Mutations in a nanobody designed against ribonuclease VapC

The target is bacterial ribonuclease VapC.

Target sequence: MKRYVLDSYALIAYFEGEEGAETVAGIFKDALADKAEVFLCVVNWGEMYYIALREGGDDEAELYRSTLVKYPITIIEANKELTLQAARYKAFHRISYADAYAAALTKLRKAALVTGDKEFKSLEKEITIHWIN

Starting nanobody sequence: EVQLVESGGGLVQAGGSLRLFCAASGFTVSRHNMAWLRQAPGKRREWVAMIAIDGFPTYADSVKDRFTISRDNAKNTVSLQMNSLKPEDTAIYFCAAIRPRSYSSDGGRLHWGQGTQVTVSS

Predicted structure:
Amino acid sequence: MKRYVLDSYALIAYFEGEEGAETVAGIFKDALADKAEVFLCVVNWGEMYYIALREGGDDEAELYRSTLVKYPITIIEANKELTLQAARYKAFHRISYADAYAAALTKLRKAALVTGDKEFKSLEKEITIHWIN
Amino acid sequence: EVQLVESGGGLVQAGGSLRLFCAASGFTVSRHNMAWLRQAPGKRREWVAMIAIDGFPTYADSVKDRFTISRDNAKNTVSLQMNSLKPEDTAIYFCAAIRPRSYSSDGGRLHWGQGTQVTVSS
Repeated sequence: MKRYVLDSYALIAYFEGEEGAETVAGIFKDALADKAEVFLCVVNWGEMYYIALREGGDDEAELYRSTLVKYPITIIEANKELTLQAARYKAFHRISYADAYAAALTKLRKAALVTGDKEFKSLEKEITIHWIN
Repeated sequence: EVQLVESGGGLVQAGGSLRLFCAASGFTVSRHNMAWLRQAPGKRREWVAMIAIDGFPTYADSVKDRFTISRDNAKNTVSLQMNSLKPEDTAIYFCAAIRPRSYSSDGGRLHWGQGTQVTVSS
């Protein structure tokens, strides 16, 4: 069974129909068919929410929050183990702290990170990246 | 220019049915996540239903099994069949398109119609 981690880039690409949206939709279809597991760190969930809130106000943010609940995604809380791995990635790579959480979850879950955010290129030797662009 | 025009609203007795339509121009409905939202007087606008680009529908719990969202690609429309209507369904219903980029004058990804009034009498 394949394991995927989404970041906010992947979620926004899906909701806005950007490049890679069909790839993310296919991953959700596989998860609904029990062929894949999909994880999302709560920090990256929050990043999606604040981007939607900033750019589209309450209506956009609440639409994304409300519809996402219906998708086959396991939201992972930010515990100390995950945070320690995220902190290590943040210390040695030029990525945001939110990106470091997505990378850490990918590592710990032995998953593939679904993203188009090129800041993750420096991590290609440490985690599997499923590029959507 | 992108336009969304809702129609089909009206006054209906509790237990009745209505079908709302959303006609889109300036873009293709099958290439976007399309949604219905509603706003009751004095309330915040709330999500009702969404149809994803792959055709997968999702519904708010309050309308699940009573409302059905569908898409007609040939007519470039989205519709909302509303059955077993209740007075609490009374609201202005909006069709929305989720767009990949800011269009011209706003920062938001949602593009809205003007809405259609649905009133359910007891």

None of these binders has been made or tested, so all structures and binding effects are computed predictions.

What happens when the starting design takes N33R+L110E? Predicted affinity falls sharply. The binder's Asn33, in CDR1, only grazes target Tyr14 and Phe15, while its Leu110, in CDR3, rests against target Asp59, Glu60 and Leu63. The variant cannot be placed reliably on the target. Glutamate beside acidic residues may be repelled, but the bulky arginine could also be responsible.

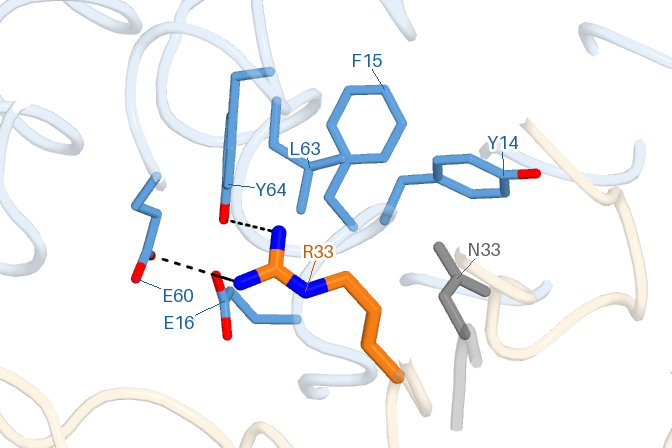
N33R is shown near target Tyr14, Phe15 and Glu16, with the old side chain gray, the new one orange and target residues blue. Here and below, any dashes link polar atoms that lie close in one sampled model; the text counts only contacts that most of the models share.

How does A52R+L110H compare with the start? It is expected to be a much weaker binder, and its modelled position is too uncertain to interpret. The binder's small Ala52, in CDR2, lies at the edge of target Tyr14 and Tyr71. Arginine might crowd them, and histidine might replace leucine poorly against target Leu63.

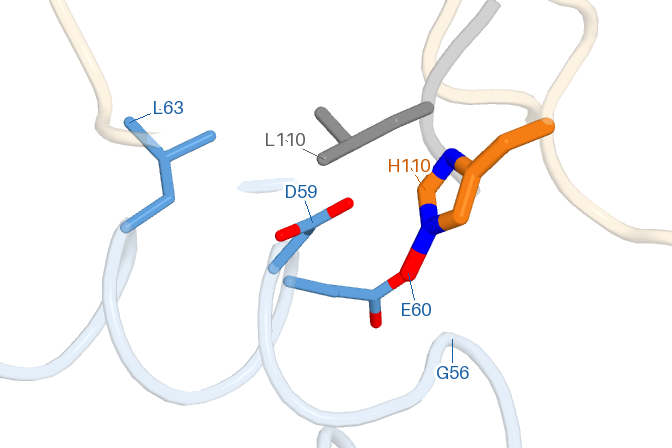
L110H is shown with target Asp59, Glu60 and Leu63.

What about T58D+Y59F, both in CDR2? This variant is predicted to bind far worse than the start. Originally the binder's Thr58 lies against target Lys70 and Tyr71, and its Tyr59 makes a backbone hydrogen bond to that lysine. No dependable complex emerges for the variant, so contacts cannot explain the loss.

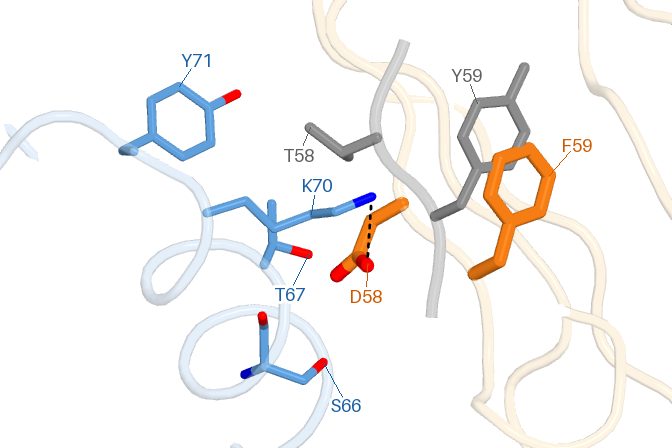
T58D+Y59F appears beside target Thr67, Lys70 and Tyr71.

Where does N33I+P100D leave the starting design? Predicted affinity falls. The binder's Ile33 now meets target Phe15, while its Asp100, in CDR3, only brushes target Glu16. Elsewhere in that loop, Ile98 loses target Glu16, Leu110 loses target Glu60, and Arg109 gives up its backbone hydrogen bond to Glu60. An added negative charge may unsettle CDR3 on this acidic surface, though neither mutation is tried alone.

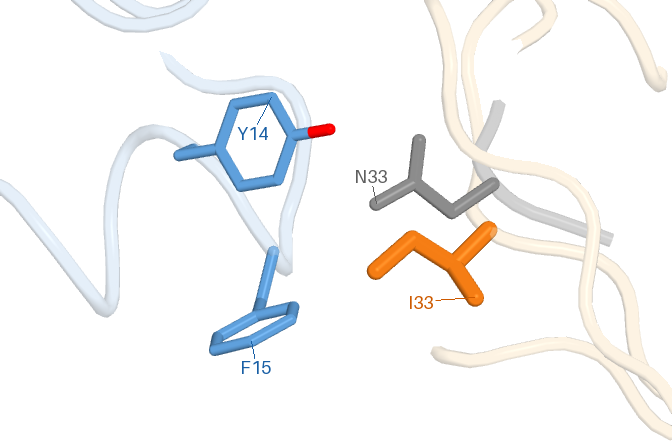
N33I is drawn with target Tyr14 and Phe15.

What does M50T+I53F do in CDR2? The variant is predicted to bind better than the start. The binder's Met50 touched target Phe15, Thr67 and Tyr71, whereas threonine keeps only Thr67 and hydrogen bonds to it. The binder's Ile53 reached target Ala21 and Glu22, and phenylalanine extends that contact to Tyr14 and Ala25. A broad ring plausibly suits a helix face lined with small alanines, but the gain belongs to the pair. Both mutations are carried forward.

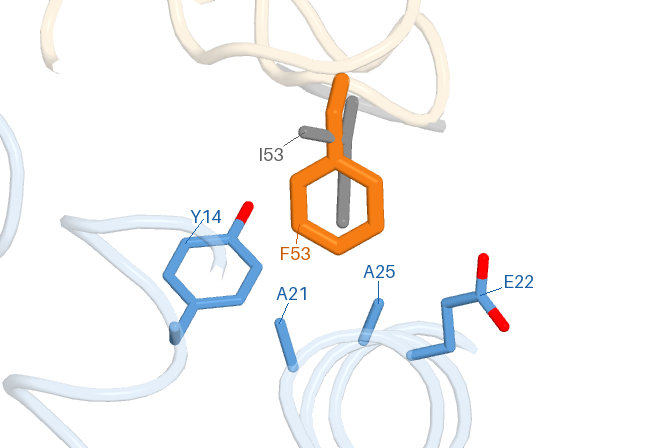
I53F is shown with target Tyr14, Ala21, Glu22 and Ala25.

On this new background, what comes of N33V+F56V? The result is expected to be a weaker binder. The binder's Asn33 now hydrogen bonds to the backbone of target Phe15, and valine trades that bond for nonpolar contact. In CDR2, Phe56 lies against target Leu32 and Tyr71, while the shorter valine finds no lasting partner.

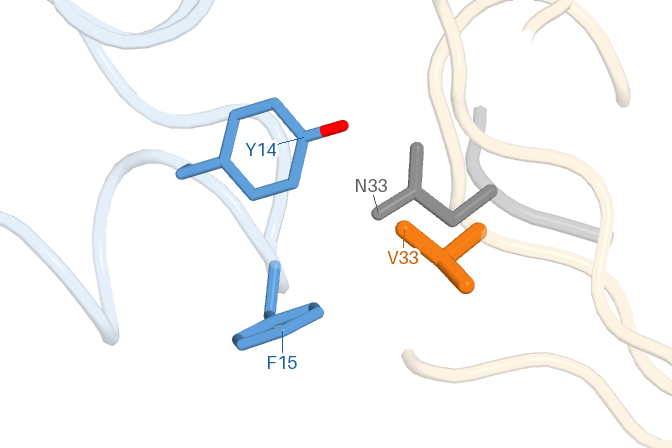
N33V, one mutation of the pair, appears with target Tyr14 and Phe15.

And N33V alone? Predicted affinity is about level with the best design so far, and the mutation is not kept. Valine again swaps the hydrogen bond for packing against target Phe15, while the binder's Ala52 and Asp54 pick up target Tyr14. Since this exchange costs little, the preceding loss probably came from removing the binder's Phe56 ring.

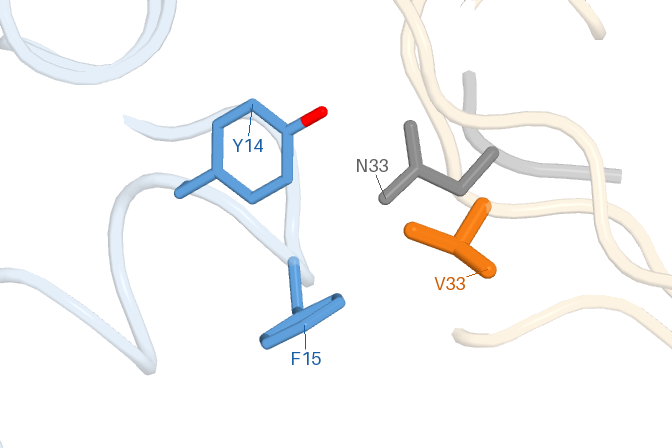
N33V is shown beside target Tyr14 and Phe15.

What follows from P57I+D106S, in CDR2 and CDR3? Predicted affinity rises, and both mutations stay. Neither position holds a steady contact with the target, before or after. However, the binder's Gly108 gains a backbone-to-backbone hydrogen bond with target Glu55, and its Arg109 regains packing against target Glu16 and the backbone bond to Glu60. Meanwhile its Thr50 lets go of target Thr67. The effect seems indirect, perhaps through loop shape or less negative charge near an acidic surface.

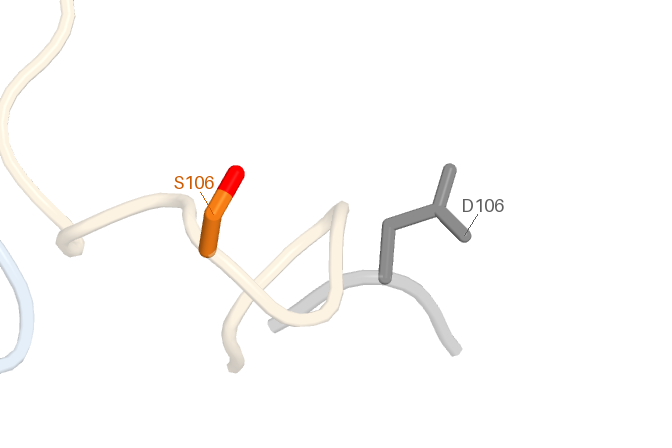
D106S is shown with the old binder laid onto the new pose and no target residue close enough to draw.

How does A52E+D54E fare? It is predicted to bind far worse than the best design so far. The binder's Glu52 hydrogen bonds to target Tyr14 and Tyr71, which alanine hardly reached. But its Glu54, still against target Ala25, brings negative charge close to target Glu22, and its Phe53 loses Ala25. Repulsion and a disturbed ring may outweigh the new hydrogen bonds.

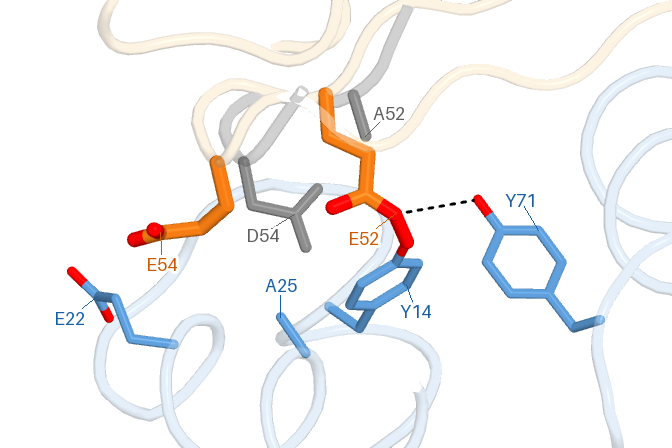
A52E+D54E is drawn with target Tyr14, Glu22, Ala25 and Tyr71.

What is the effect of F53I+I98L? Predicted affinity drops steeply. At binder position 53, isoleucine keeps only target Ala21 from the patch the ring covered. In CDR3, Leu98 retains target Glu16 and Tyr64 but exchanges Leu63 for Phe15, and the backbone bonds from the binder's Gly108 and Arg109 disappear. New contacts form elsewhere, apparently without compensating. Both mutations preserve hydrophobic character, which suggests that shape matters too.

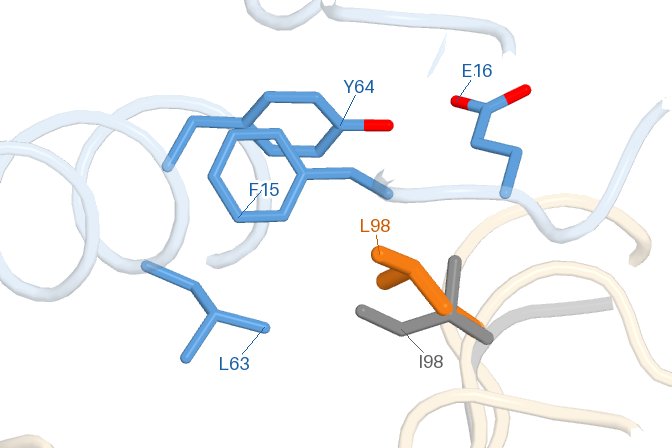
I98L appears among target Phe15, Glu16, Leu63 and Tyr64.

What if CDR3 takes R99Y+R109G? Predicted binding is essentially unchanged, and the pair is not adopted. Binder position 99 only skims target Glu16 with either side chain. Glycine gives up the salt bridges from the binder's Arg109 to target Glu16 and Glu55, but its Arg101 now lies against both and forms a salt bridge with target Glu60. One arginine may be covering for another.

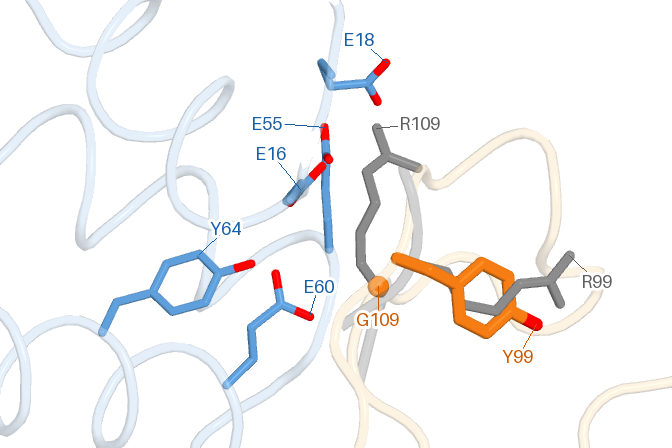
R99Y+R109G is shown with target Glu16, Glu55 and Glu60.

Which way does F53L+Y59F move the design? It is expected to give a weaker binder. The backbone bond from binder position 59 to target Lys70 survives, as it needs no tyrosine hydroxyl. The binder's Leu53, however, makes only glancing contact with target Tyr14, Gly17 and Ala21. Lost ring packing is the likelier cause, although the mutations are not separated.

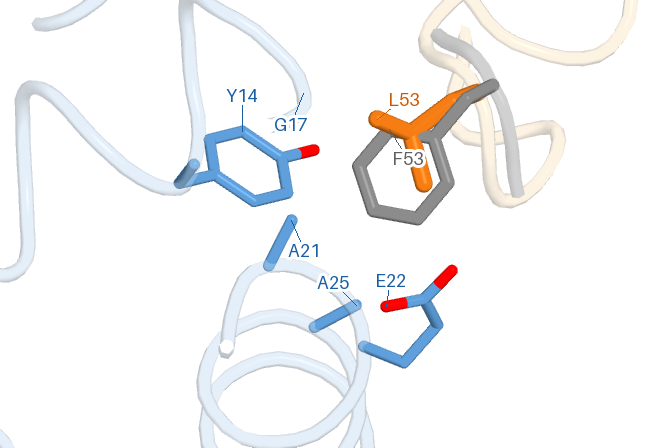
F53L is drawn with target Tyr14, Gly17, Ala21, Glu22 and Ala25.

What should we expect from A52F+R109N? Predicted affinity falls. The binder's Phe52 reaches target Tyr14, Phe15, Thr67 and Tyr71, much more than alanine did. Its Asn109 keeps contact with target Glu16 and the backbone bond to Glu60, but a neutral amide cannot form the salt bridges to Glu16 and Glu55. The binder's Arg101 touches Glu16 without adding a bridge, so uncompensated loss of charge may be the cost, or the new ring may fit awkwardly.

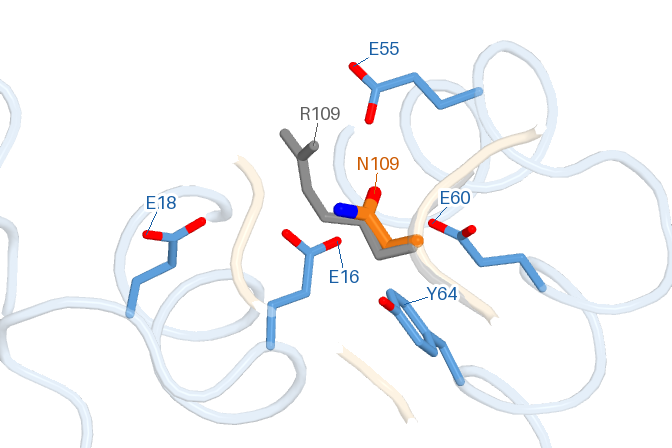
R109N appears near target Glu16, Glu55 and Glu60.

How does R99L do by itself? It is expected to make a stronger binder, and it joins the best design so far. Leucine, like arginine, scarcely reaches target Glu16, so its own contacts do not explain the gain. Elsewhere the binder's His32 hydrogen bonds to the backbone of target Glu16, its Ile98 meets target Phe15, and its Arg101 meets target Glu55. Leucine may help the neighbouring loops settle.

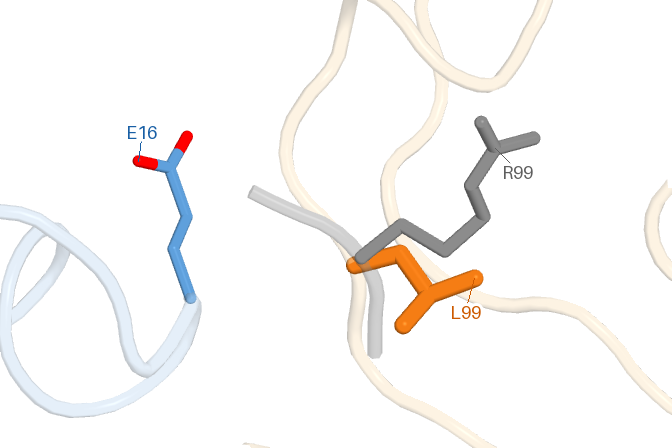
R99L is shown beside target Glu16.

From there, what does L99D+G107A bring? The variant is predicted to bind worse. The binder's Asp99 remains at the fringe of target Glu16, and its Ala107 loses glycine's faint contact with target Glu55. The contacts just gained by the binder's His32 and Ile98 vanish, along with its Gly108 backbone bond, although its Arg101 gains a salt bridge to target Glu16. Either the added acid or the loss of a flexible glycine could reshape CDR3.

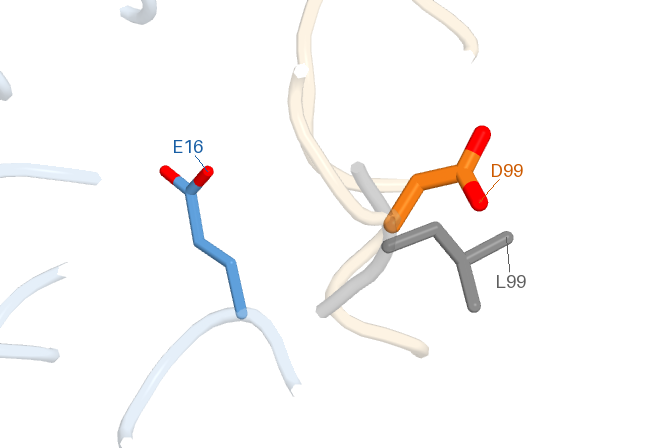
L99D is drawn next to target Glu16.

What happens with R109T alone? Predicted affinity declines. In the best design so far, the binder's Arg109 touches target Ile12 and forms salt bridges with target Glu16, Glu55 and Glu60. Threonine still touches Glu16 and hydrogen bonds to Glu60, but the bridges go, as do supporting contacts from the binder's His32, Ile98 and Gly108. A long, positive side chain appears valuable here when no neighbour takes over its role.

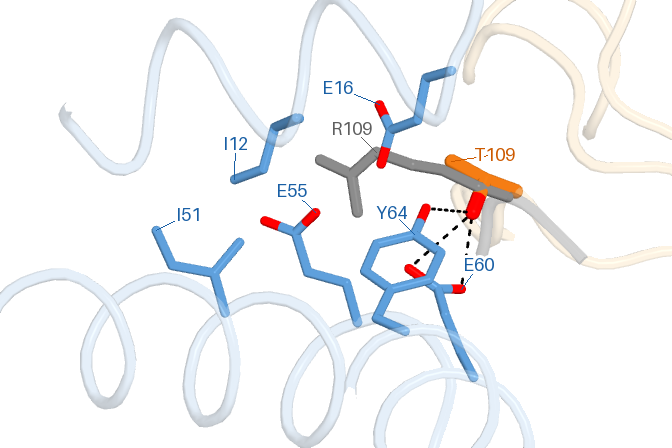
R109T appears with target Ile12, Glu16, Glu55 and Glu60.

How does F53L+F56Y compare? It is predicted to bind about as well as the best design so far, which stays in place. The binder's Leu53 holds target Tyr14 and Glu22 but loses Gly17, Ala21 and Ala25. Its Tyr56 preserves the ring contacts with target Leu32 and Tyr71 and adds a hydrogen bond to the backbone of Lys70. That bond may offset the smaller side chain at 53.

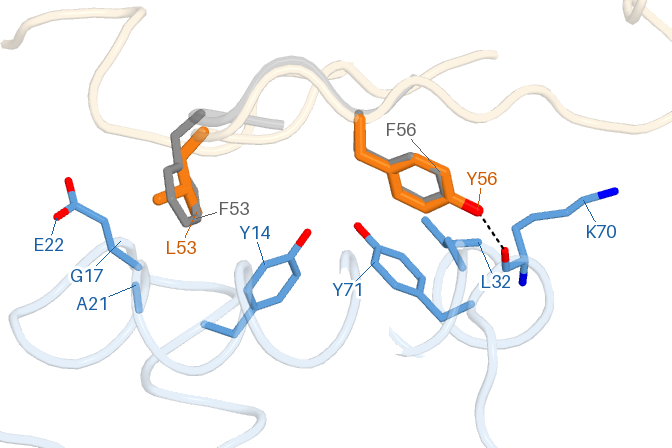
F53L+F56Y is shown with target Tyr14, Glu22, Leu32, Lys70 and Tyr71.

And what of P100T? Predicted affinity hardly moves, and proline is retained. Either side chain at binder position 100 rests against target Glu18, which suggests that this contact does not require proline's rigid ring.

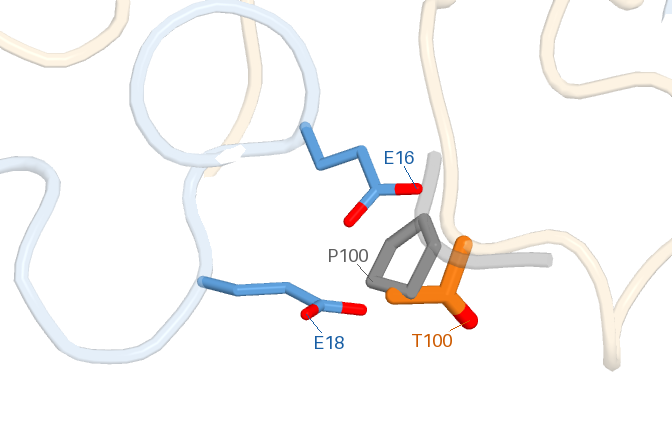
P100T is drawn with target Glu16 and Glu18.

The best design overall carries M50T+I53F+P57I+R99L+D106S. It is predicted to bind far better than the start, and its interface is modelled with confidence.

Its sequence: EVQLVESGGGLVQAGGSLRLFCAASGFTVSRHNMAWLRQAPGKRREWVATIAFDGFITYADSVKDRFTISRDNAKNTVSLQMNSLKPEDTAIYFCAAILPRSYSSSGGRLHWGQGTQVTVSS

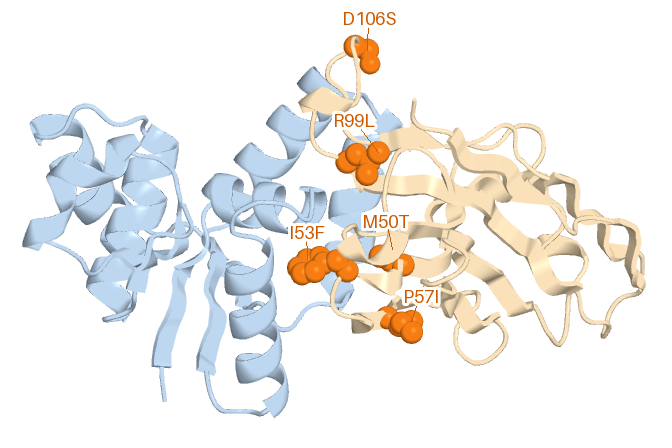
The whole final complex is shown with the target pale blue, the binder pale orange and the side chains that differ from the start as orange spheres.

What, then, does this target want from a binder? The predictions favor aromatic rings in CDR2: phenylalanine at 53 across target Tyr14, Ala21, Glu22 and Ala25, and phenylalanine or tyrosine at 56 against target Leu32 and Tyr71. In CDR3 they favor positive charge facing target Glu16, Glu55 and Glu60, supplied by Arg109 with help from Arg101, and hydrophobic Ile98 and Leu110 around target Leu63. They also favor the binder's Leu99, and its Ile57 and Ser106 as a pair, which seem to act by positioning other residues.

The framework contributes in the model as well, though no variant probes it. The binder's Trp47 lies along the target helix from Leu63 to Lys70, while its Arg44, Arg45 and Asp61 form salt bridges with target Asp58, Asp59 and Lys70, respectively.

The predictions argue against adding acidic side chains near the target's own, shrinking the rings at binder positions 53 and 56 without compensation, and removing the binder's Arg109 with nothing to stand in for it. Every variant that enlarges the binder's Ala52 or replaces its Leu110 is also predicted to bind worse, though each carries a second mutation that may share the blame.